Q: The target is a DUF721 domain-containing protein from Cytophagales, with this sequence: MAFINRDKQLNIRQSDIQPVRDSIQALLKAYRIQGKVNQVQVVASWEKIMGKAIALKTKELYFKDNKLFVLLSSAPLKHQLIMSKTRVIELINLEVGAGVVEEVVFL

The starting binder is a nanobody, numbered sequentially along its chain: EVQLVESGGGLVQPGRSLTLSCAASGSISDGDVMGWYRQAPGKQRELVAAIISRIFTNADSVKGRFTISRDNAKNSIYLQMNSLRPEDTALYYCARIDLDLDDKVYWGQGTQVTVSS

In silico complex, binder last:
Amino acid sequence: MAFINRDKQLNIRQSDIQPVRDSIQALLKAYRIQGKVNQVQVVASWEKIMGKAIALKTKELYFKDNKLFVLLSSAPLKHQLIMSKTRVIELINLEVGAGVVEEVVFL
Amino acid sequence: EVQLVESGGGLVQPGRSLTLSCAASGSISDGDVMGWYRQAPGKQRELVAAIISRIFTNADSVKGRFTISRDNAKNSIYLQMNSLRPEDTALYYCARIDLDLDDKVYWGQGTQVTVSS
């Protein structure tokens, strides 16, 4: 029994490679889905994060190109939040996870 | 109608600290924009610090030196002013912007802060 079947070695290698490839694809899919879930959570949690008054003045809230866009109906509120973008991003990411929002645009 | 009363101003030496207070005579909403403004002689009134909810803003000229805070139980806001400089000399105003009343602005009468050797 000194000889190993070449087809058996190839089958073993193919069997090992396919489970690793499938695991990588599952990880990439899970990462992509988690990113979308995080964005939905930001929108769903807007009032909790920012408070009722800011939420009532928010006309639209959406993600585009991984940026959070916030349309406000109050000019003085908009001016304050523009000057406080870093703090706003910090509050969002404290609620939904580090690195979820890197840029916010107030309109 | 809400009235705003500032206090805590005075004459102080450079490098020292001062705390300004602003008390509202009626209920204030946590959702209002509250802030401190200042006006030096011959200059326009400028924002110093503002607060709404958990969001704080400082003007660049006072970052690292001034801190705004809110005490809802006392219907008051405060401005902690550290490392005071002669250029901080101004009449300091408390302001409330009522977002529920179409951004109506209420002003206090002001408290004088003078920083001089």

A: Every structure and every effect on binding described here is a computational prediction, not a measurement.

Q: What does T57→M do in the binder's CDR2?

A: Predicted binding is reduced. A short hydroxyl-bearing side chain gives way to a longer, nonpolar one, but neither the starting design nor this variant is placed reliably on the target, so no contacts explain the difference. The starting design remains the parent sequence.

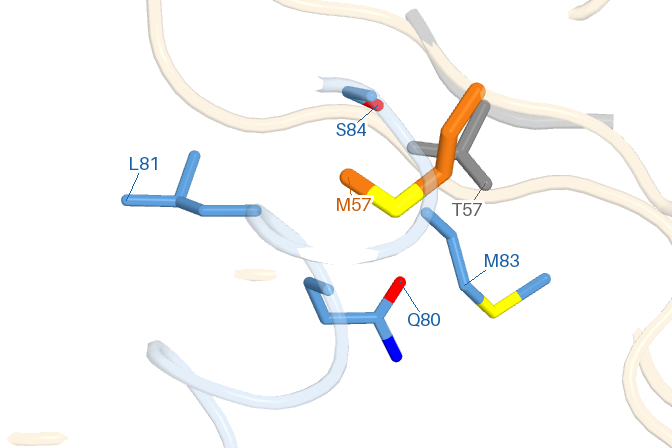
T57→M is shown near target Q80, L81, M83 and S84, with the old side chain gray, the new one orange and target residues blue. In every panel, a dashed line is a polar contact in that particular model; the description keeps to bonds found in a majority of the models.

Q: What about V33→F in CDR1 together with F56→P in CDR2?

A: Predicted binding is greatly improved, and the binder now has a well-defined position on the target. Its F33 rests against target P76, L77 and Q80, while the backbone of its P56 hydrogen-bonds to target S84. The aromatic ring may cover that helical surface better than valine, and proline may steady CDR2, but neither replacement can take the credit alone. Both enter the parent sequence.

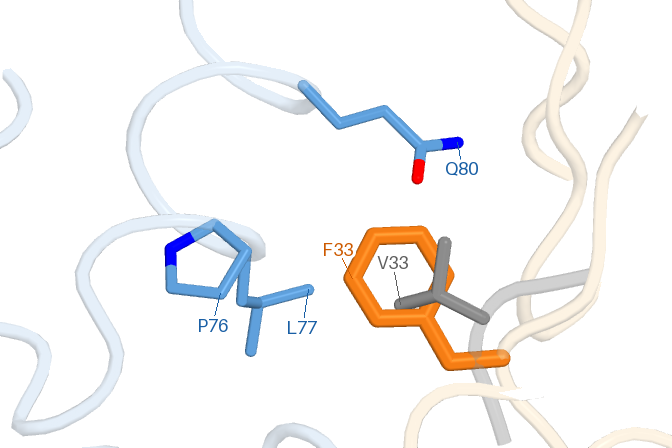
V33→F is shown with target P76, L77 and Q80.

Q: How does N58→Y in CDR2 compare with that parent sequence?

A: Predicted binding is essentially unchanged. Asparagine and tyrosine each only graze target M83, so the larger ring seems to find little extra surface. The binder keeps N58.

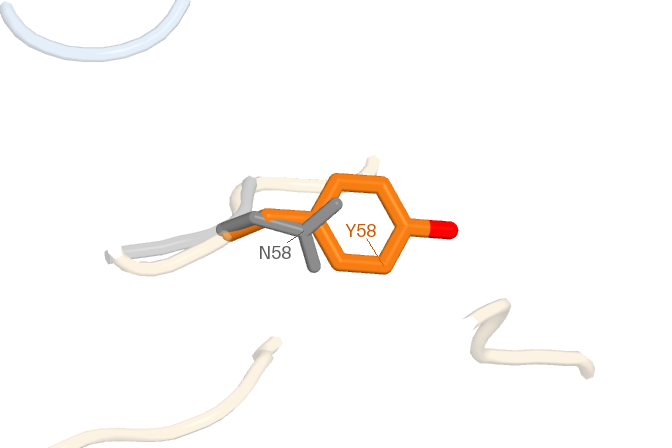
N58→Y is shown with no target residue near enough to draw.

Q: What happens with F33→L in CDR1?

A: By the model, the variant is about as likely to bind as the parent sequence. Leucine still lies against target P76 and Q80, though it lacks phenylalanine's contact with target L77. This suggests that a fairly large nonpolar side chain serves here without having to be aromatic. Binder F33 stays.

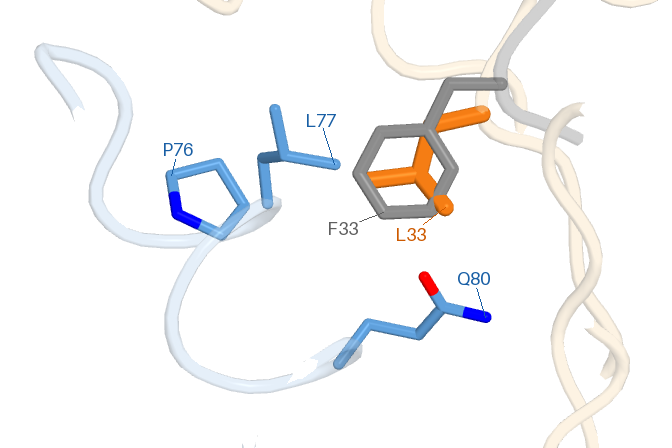
F33→L appears beside target P76, L77 and Q80.

Q: And I52→W with R54→W, both in CDR2?

A: Predicted binding is sharply reduced. In the parent sequence, binder I52 nestles against target I54 and L77. Binder R54 hydrogen-bonds to the backbone of target I49, touches target L91, and bonds through its own backbone to target R87. With two tryptophans, the model finds no dependable arrangement. The bulky rings may crowd the interface, though their separate effects are unknown. Neither is kept.

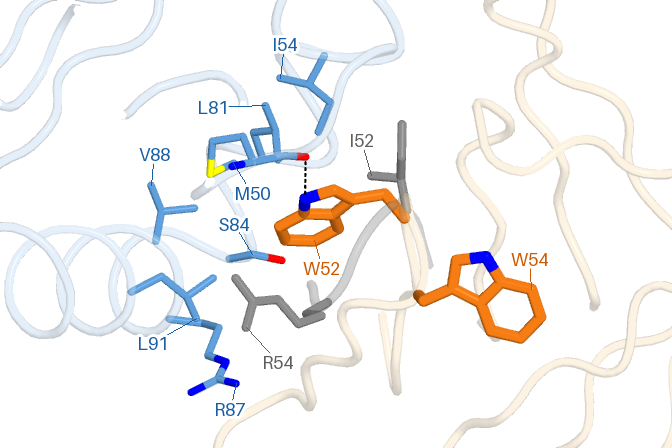
I52→W and R54→W are shown among target M50, I54, L81, R87 and L91.

Q: How does T57→Q in CDR2 fare?

A: This variant is far less likely to bind, by the model. Binder T57 hydrogen-bonds to target Q80 and S84 while sitting against target Q80 and M83. Glutamine can also form hydrogen bonds, but its polar group lies farther from the backbone and probably overshoots these partners. The binder's placement becomes uncertain, and threonine is retained.

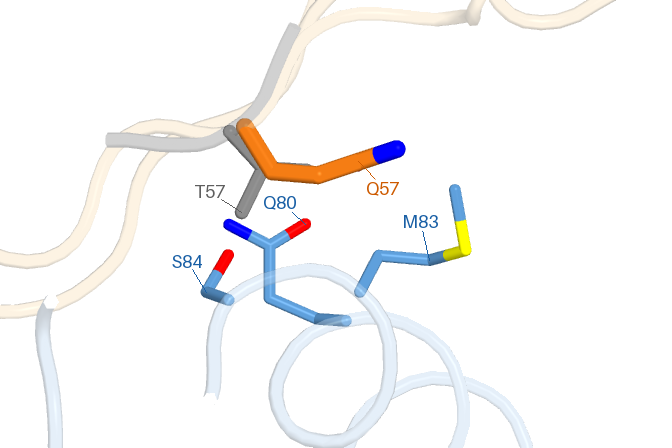
T57→Q is shown with target Q80, M83 and S84.

Q: What does I52→T do in the same loop?

A: Predicted binding is greatly reduced, and no clear binding geometry remains. Threonine is branched like isoleucine, but smaller and polar. It probably covers target I54 and L77 less well and brings a hydroxyl to a greasy patch. The parent sequence keeps I52.

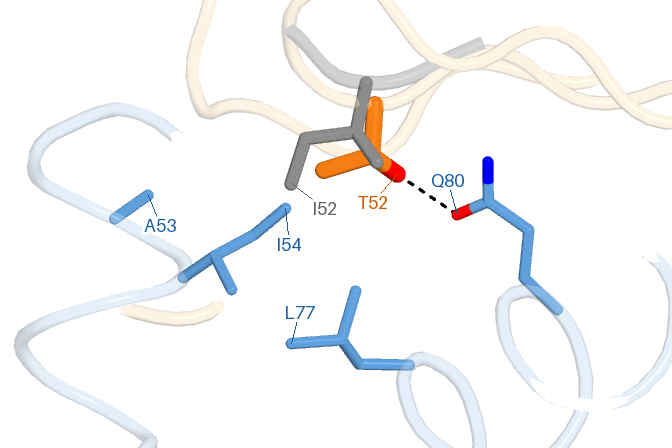
I52→T appears with target A53, I54, L77 and Q80.

Q: And N58→P in CDR2?

A: The model rates this variant much less likely to bind and cannot place it reliably. Binder N58 only brushes target M83, so lost contacts hardly explain the result. Since tyrosine is tolerated here, the likelier cause is the backbone: proline restricts its shape and removes an amide hydrogen. The replacement is dropped.

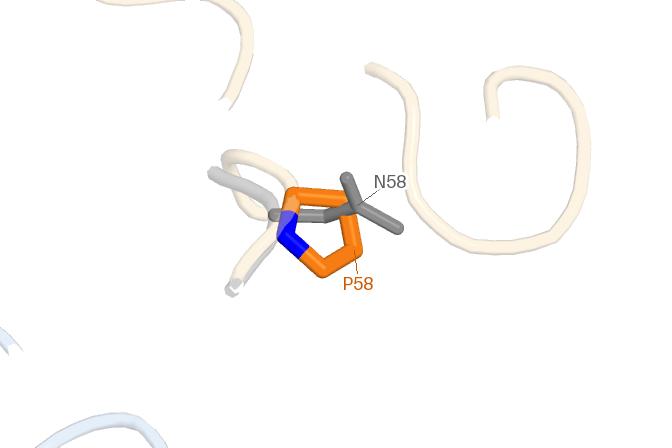
N58→P is shown without target residues, as none is close enough.

Q: What comes of S53→Y in CDR2?

A: Predicted binding is improved. Serine hydrogen-bonds to the backbone of target M50, whereas tyrosine spreads over target M50, G51, A53 and I54 and bonds to the backbone of target K52 and A53. Meanwhile, binder R54 loses its bond to target I49 and its contact with target L91, and sits near the similarly positive target R87. The ring's broader coverage apparently outweighs those costs. Y53 joins the parent sequence.

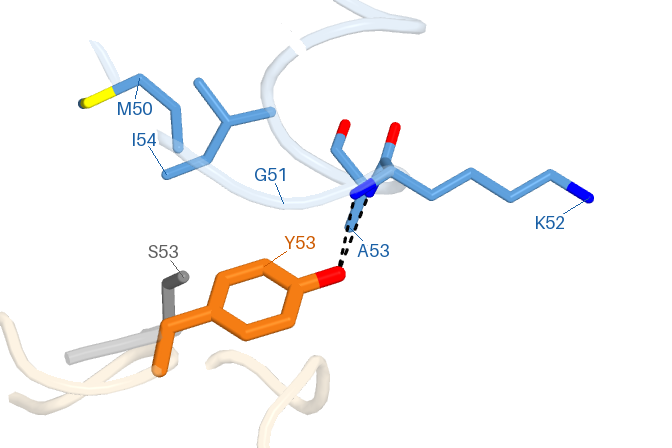
S53→Y is shown with target M50, G51, K52, A53 and I54.

Q: What about G31→R in CDR1 combined with Y53→L in CDR2?

A: Predicted binding is strongly reduced, leaving the complex poorly defined. Binder G31 has only a glancing contact with target A53, and arginine there would add bulk and positive charge near target K52. Leucine lacks both tyrosine's flat ring and its hydroxyl for bonding to the target backbone. Either replacement could be responsible, and neither is carried forward.

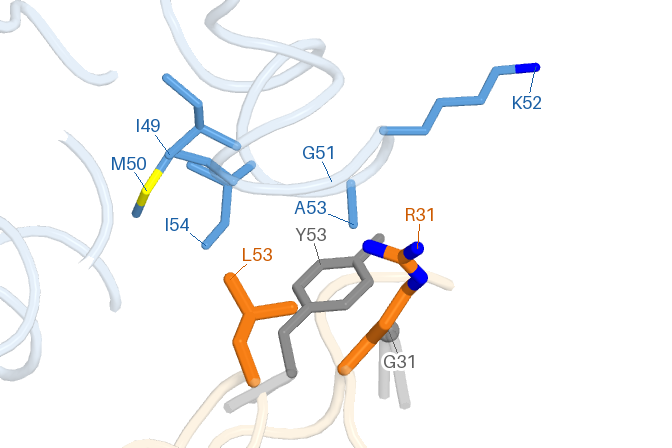
Y53→L and G31→R are shown along target residues I49 through I54.

Q: How does N58→Y behave now that the binder has Y53?

A: Again, predicted binding is about the same. Either side chain makes only marginal contact with target M83, consistent with a position at the rim of the interface. The parent sequence retains N58.

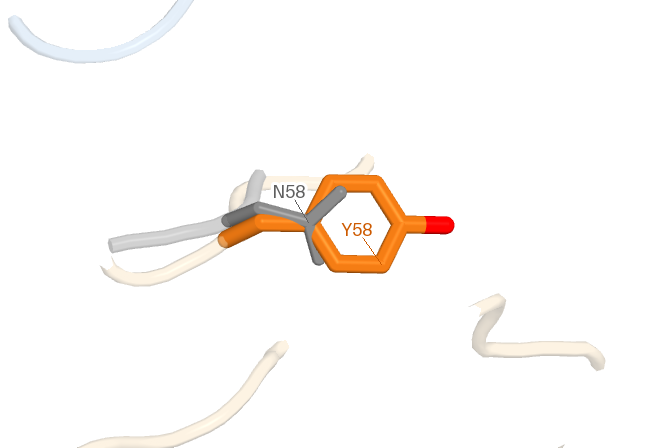
N58→Y appears with no target residue within drawing range.

Q: What happens with A50→V in CDR2 and L99→H in CDR3?

A: By the model, the pair makes binding far less likely. Binder A50 skims target Q80, while binder L99 leans on target K57 and L77 and hydrogen-bonds through its backbone to that lysine. The variant has no trustworthy placement. Valine might crowd its surroundings, or the more polar histidine might suit the leucine's site poorly, but the effects cannot be separated. Both are left out.

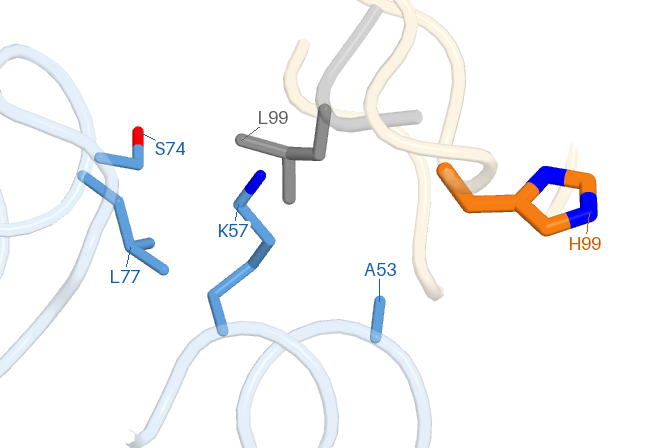
L99→H is shown with the variant laid onto the parent sequence's pose, beside target A53, K57, S74 and L77.

Q: And I97→M in CDR3?

A: Predicted binding is much reduced. Binder I97 sits against target P76, and with methionine the model no longer settles on a complex. Both side chains are nonpolar, so shape may be what counts: branched isoleucine could fit the proline ring better than a longer, flexible chain. Isoleucine stays.

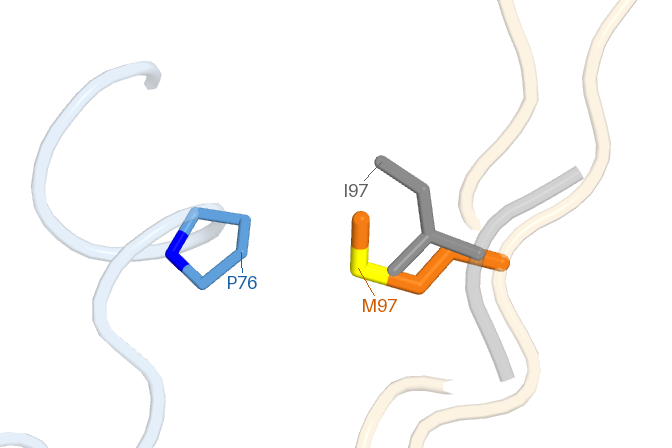
I97→M is shown next to target P76.

Q: What does Y53→I do in CDR2?

A: It makes the nanobody far less likely to bind, by the model, and its position becomes unclear. Tyrosine covers the target from M50 to I54 and hydrogen-bonds to the backbone there. Isoleucine has no polar group, whereas even the earlier serine supports a defined complex, which suggests that nonpolar bulk alone does not suit this spot. Binder Y53 is kept.

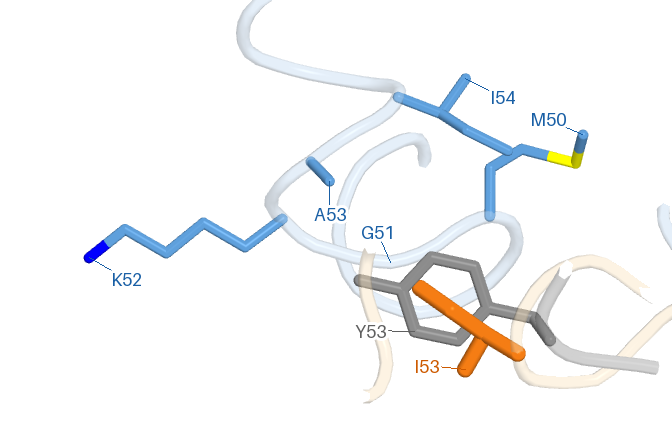
Y53→I appears with target M50, G51, K52, A53 and I54.

Q: How about T57→Y in CDR2?

A: Predicted binding is severely reduced, with no reliable fit to the target. In this parent sequence, T57 hydrogen-bonds to target S84 and to both the backbone and side chain of target Q80, and also touches target M83. Tyrosine carries its hydroxyl at the far end of a large ring. With methionine and glutamine also unfavorable, the site probably needs something short. Threonine remains.

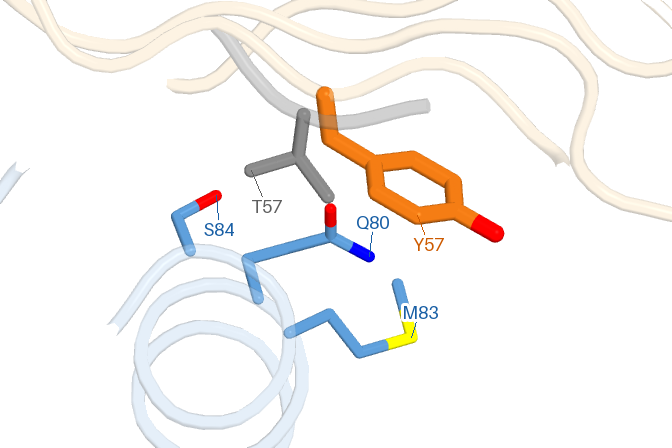
T57→Y is shown beside target Q80, M83 and S84.

Q: What follows from Y53→N together with N58→Y in CDR2?

A: Predicted binding is greatly reduced, although the complex stays defined. Binder N53 touches target M50 and bonds to its backbone, but lacks tyrosine's wider coverage. Binder Y58 just grazes target M83, and the like-charge approach of binder R54 to target R87 disappears. Because N58→Y alone makes little difference in this parent sequence, losing the ring at binder position 53 is the probable cause. Neither replacement is adopted.

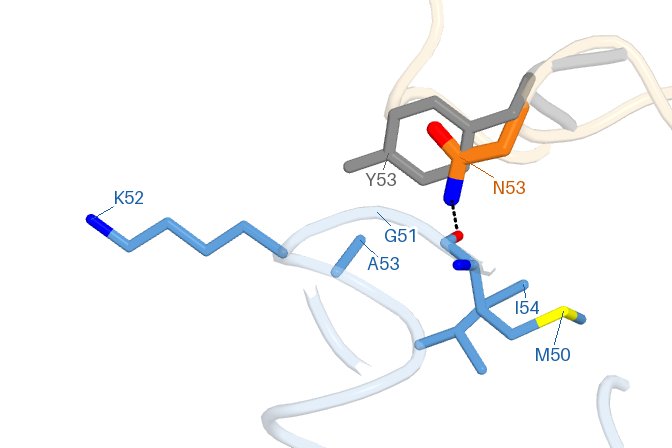
Y53→N is shown with target M50, G51, K52, A53 and I54.

Q: What does G31→D do in CDR1?

A: This variant is more likely to bind, by the model. Where glycine scarcely reaches target A53, aspartate rests against target K52 and A53 and hydrogen-bonds to their backbone. These residues begin a helix, where exposed amide groups often welcome a carboxylate, which may explain the gain. Binder Y53 gives up its contacts with those two residues, and now bonds to the backbone of target K48 and touches target I49. D31 enters the parent sequence.

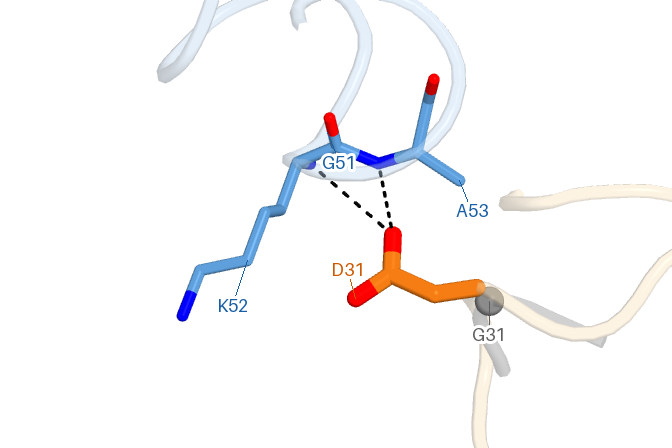
G31→D appears beside target G51, K52 and A53.

Q: And L99→P in CDR3?

A: Predicted binding is reduced. Proline preserves both the backbone hydrogen bond and the packing with target K57, but does not reach target L77. Binder R54 regains contact with target L91, which seems too little to offset the lost nonpolar contact or a stiffer loop. The binder keeps L99.

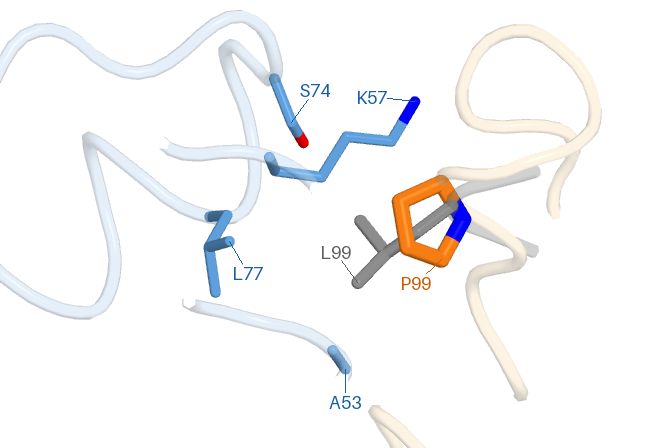
L99→P is shown with target A53, K57, S74 and L77.

Q: Which variant ranks highest overall?

A: The one carrying G31→D, V33→F, S53→Y and F56→P. Its predicted binding is greatly improved over the starting design, and its interface is modelled with confidence. Its sequence is: EVQLVESGGGLVQPGRSLTLSCAASGSISDDDFMGWYRQAPGKQRELVAAIIYRIPTNADSVKGRFTISRDNAKNSIYLQMNSLRPEDTALYYCARIDLDLDDKVYWGQGTQVTVSS

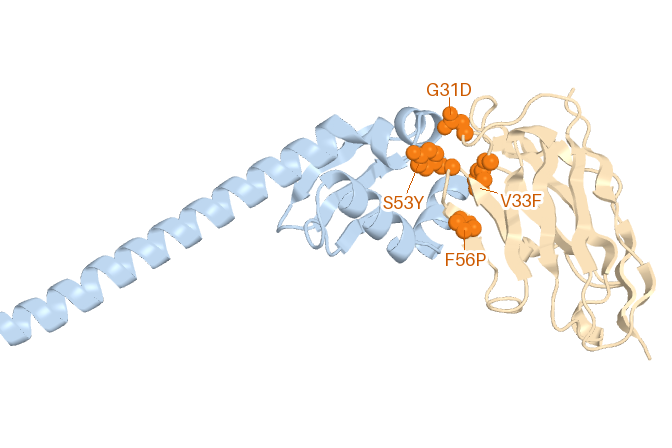
The whole final complex is shown with the target pale blue, the binder pale orange and the side chains that differ from the start as orange spheres.

Q: What does this target want from a binder?

A: The predictions favor nonpolar coverage of the helical surface around target P76 and L77. On the binder, that means phenylalanine or leucine at 33, isoleucine at 52 and 97, and leucine at 99. Farther along that surface, they favor a short polar side chain, binder T57, bonding to target Q80 and S84, with the backbone of binder P56 also engaging target S84.

Around target K48 to A53, they favor broad packing combined with hydrogen bonds to the backbone, supplied by binder Y53 and D31. Binder I55 also lies against target M50, L81, R87 and L91, and binder D103 bonds to target S74, though no variant tests either position.

The predictions argue against long or bulky side chains at binder position 57, a small polar one at 52, methionine at 97, giving up tyrosine at 53, and proline at 58 or 99. Extra bulk at binder position 58 brings no predicted gain.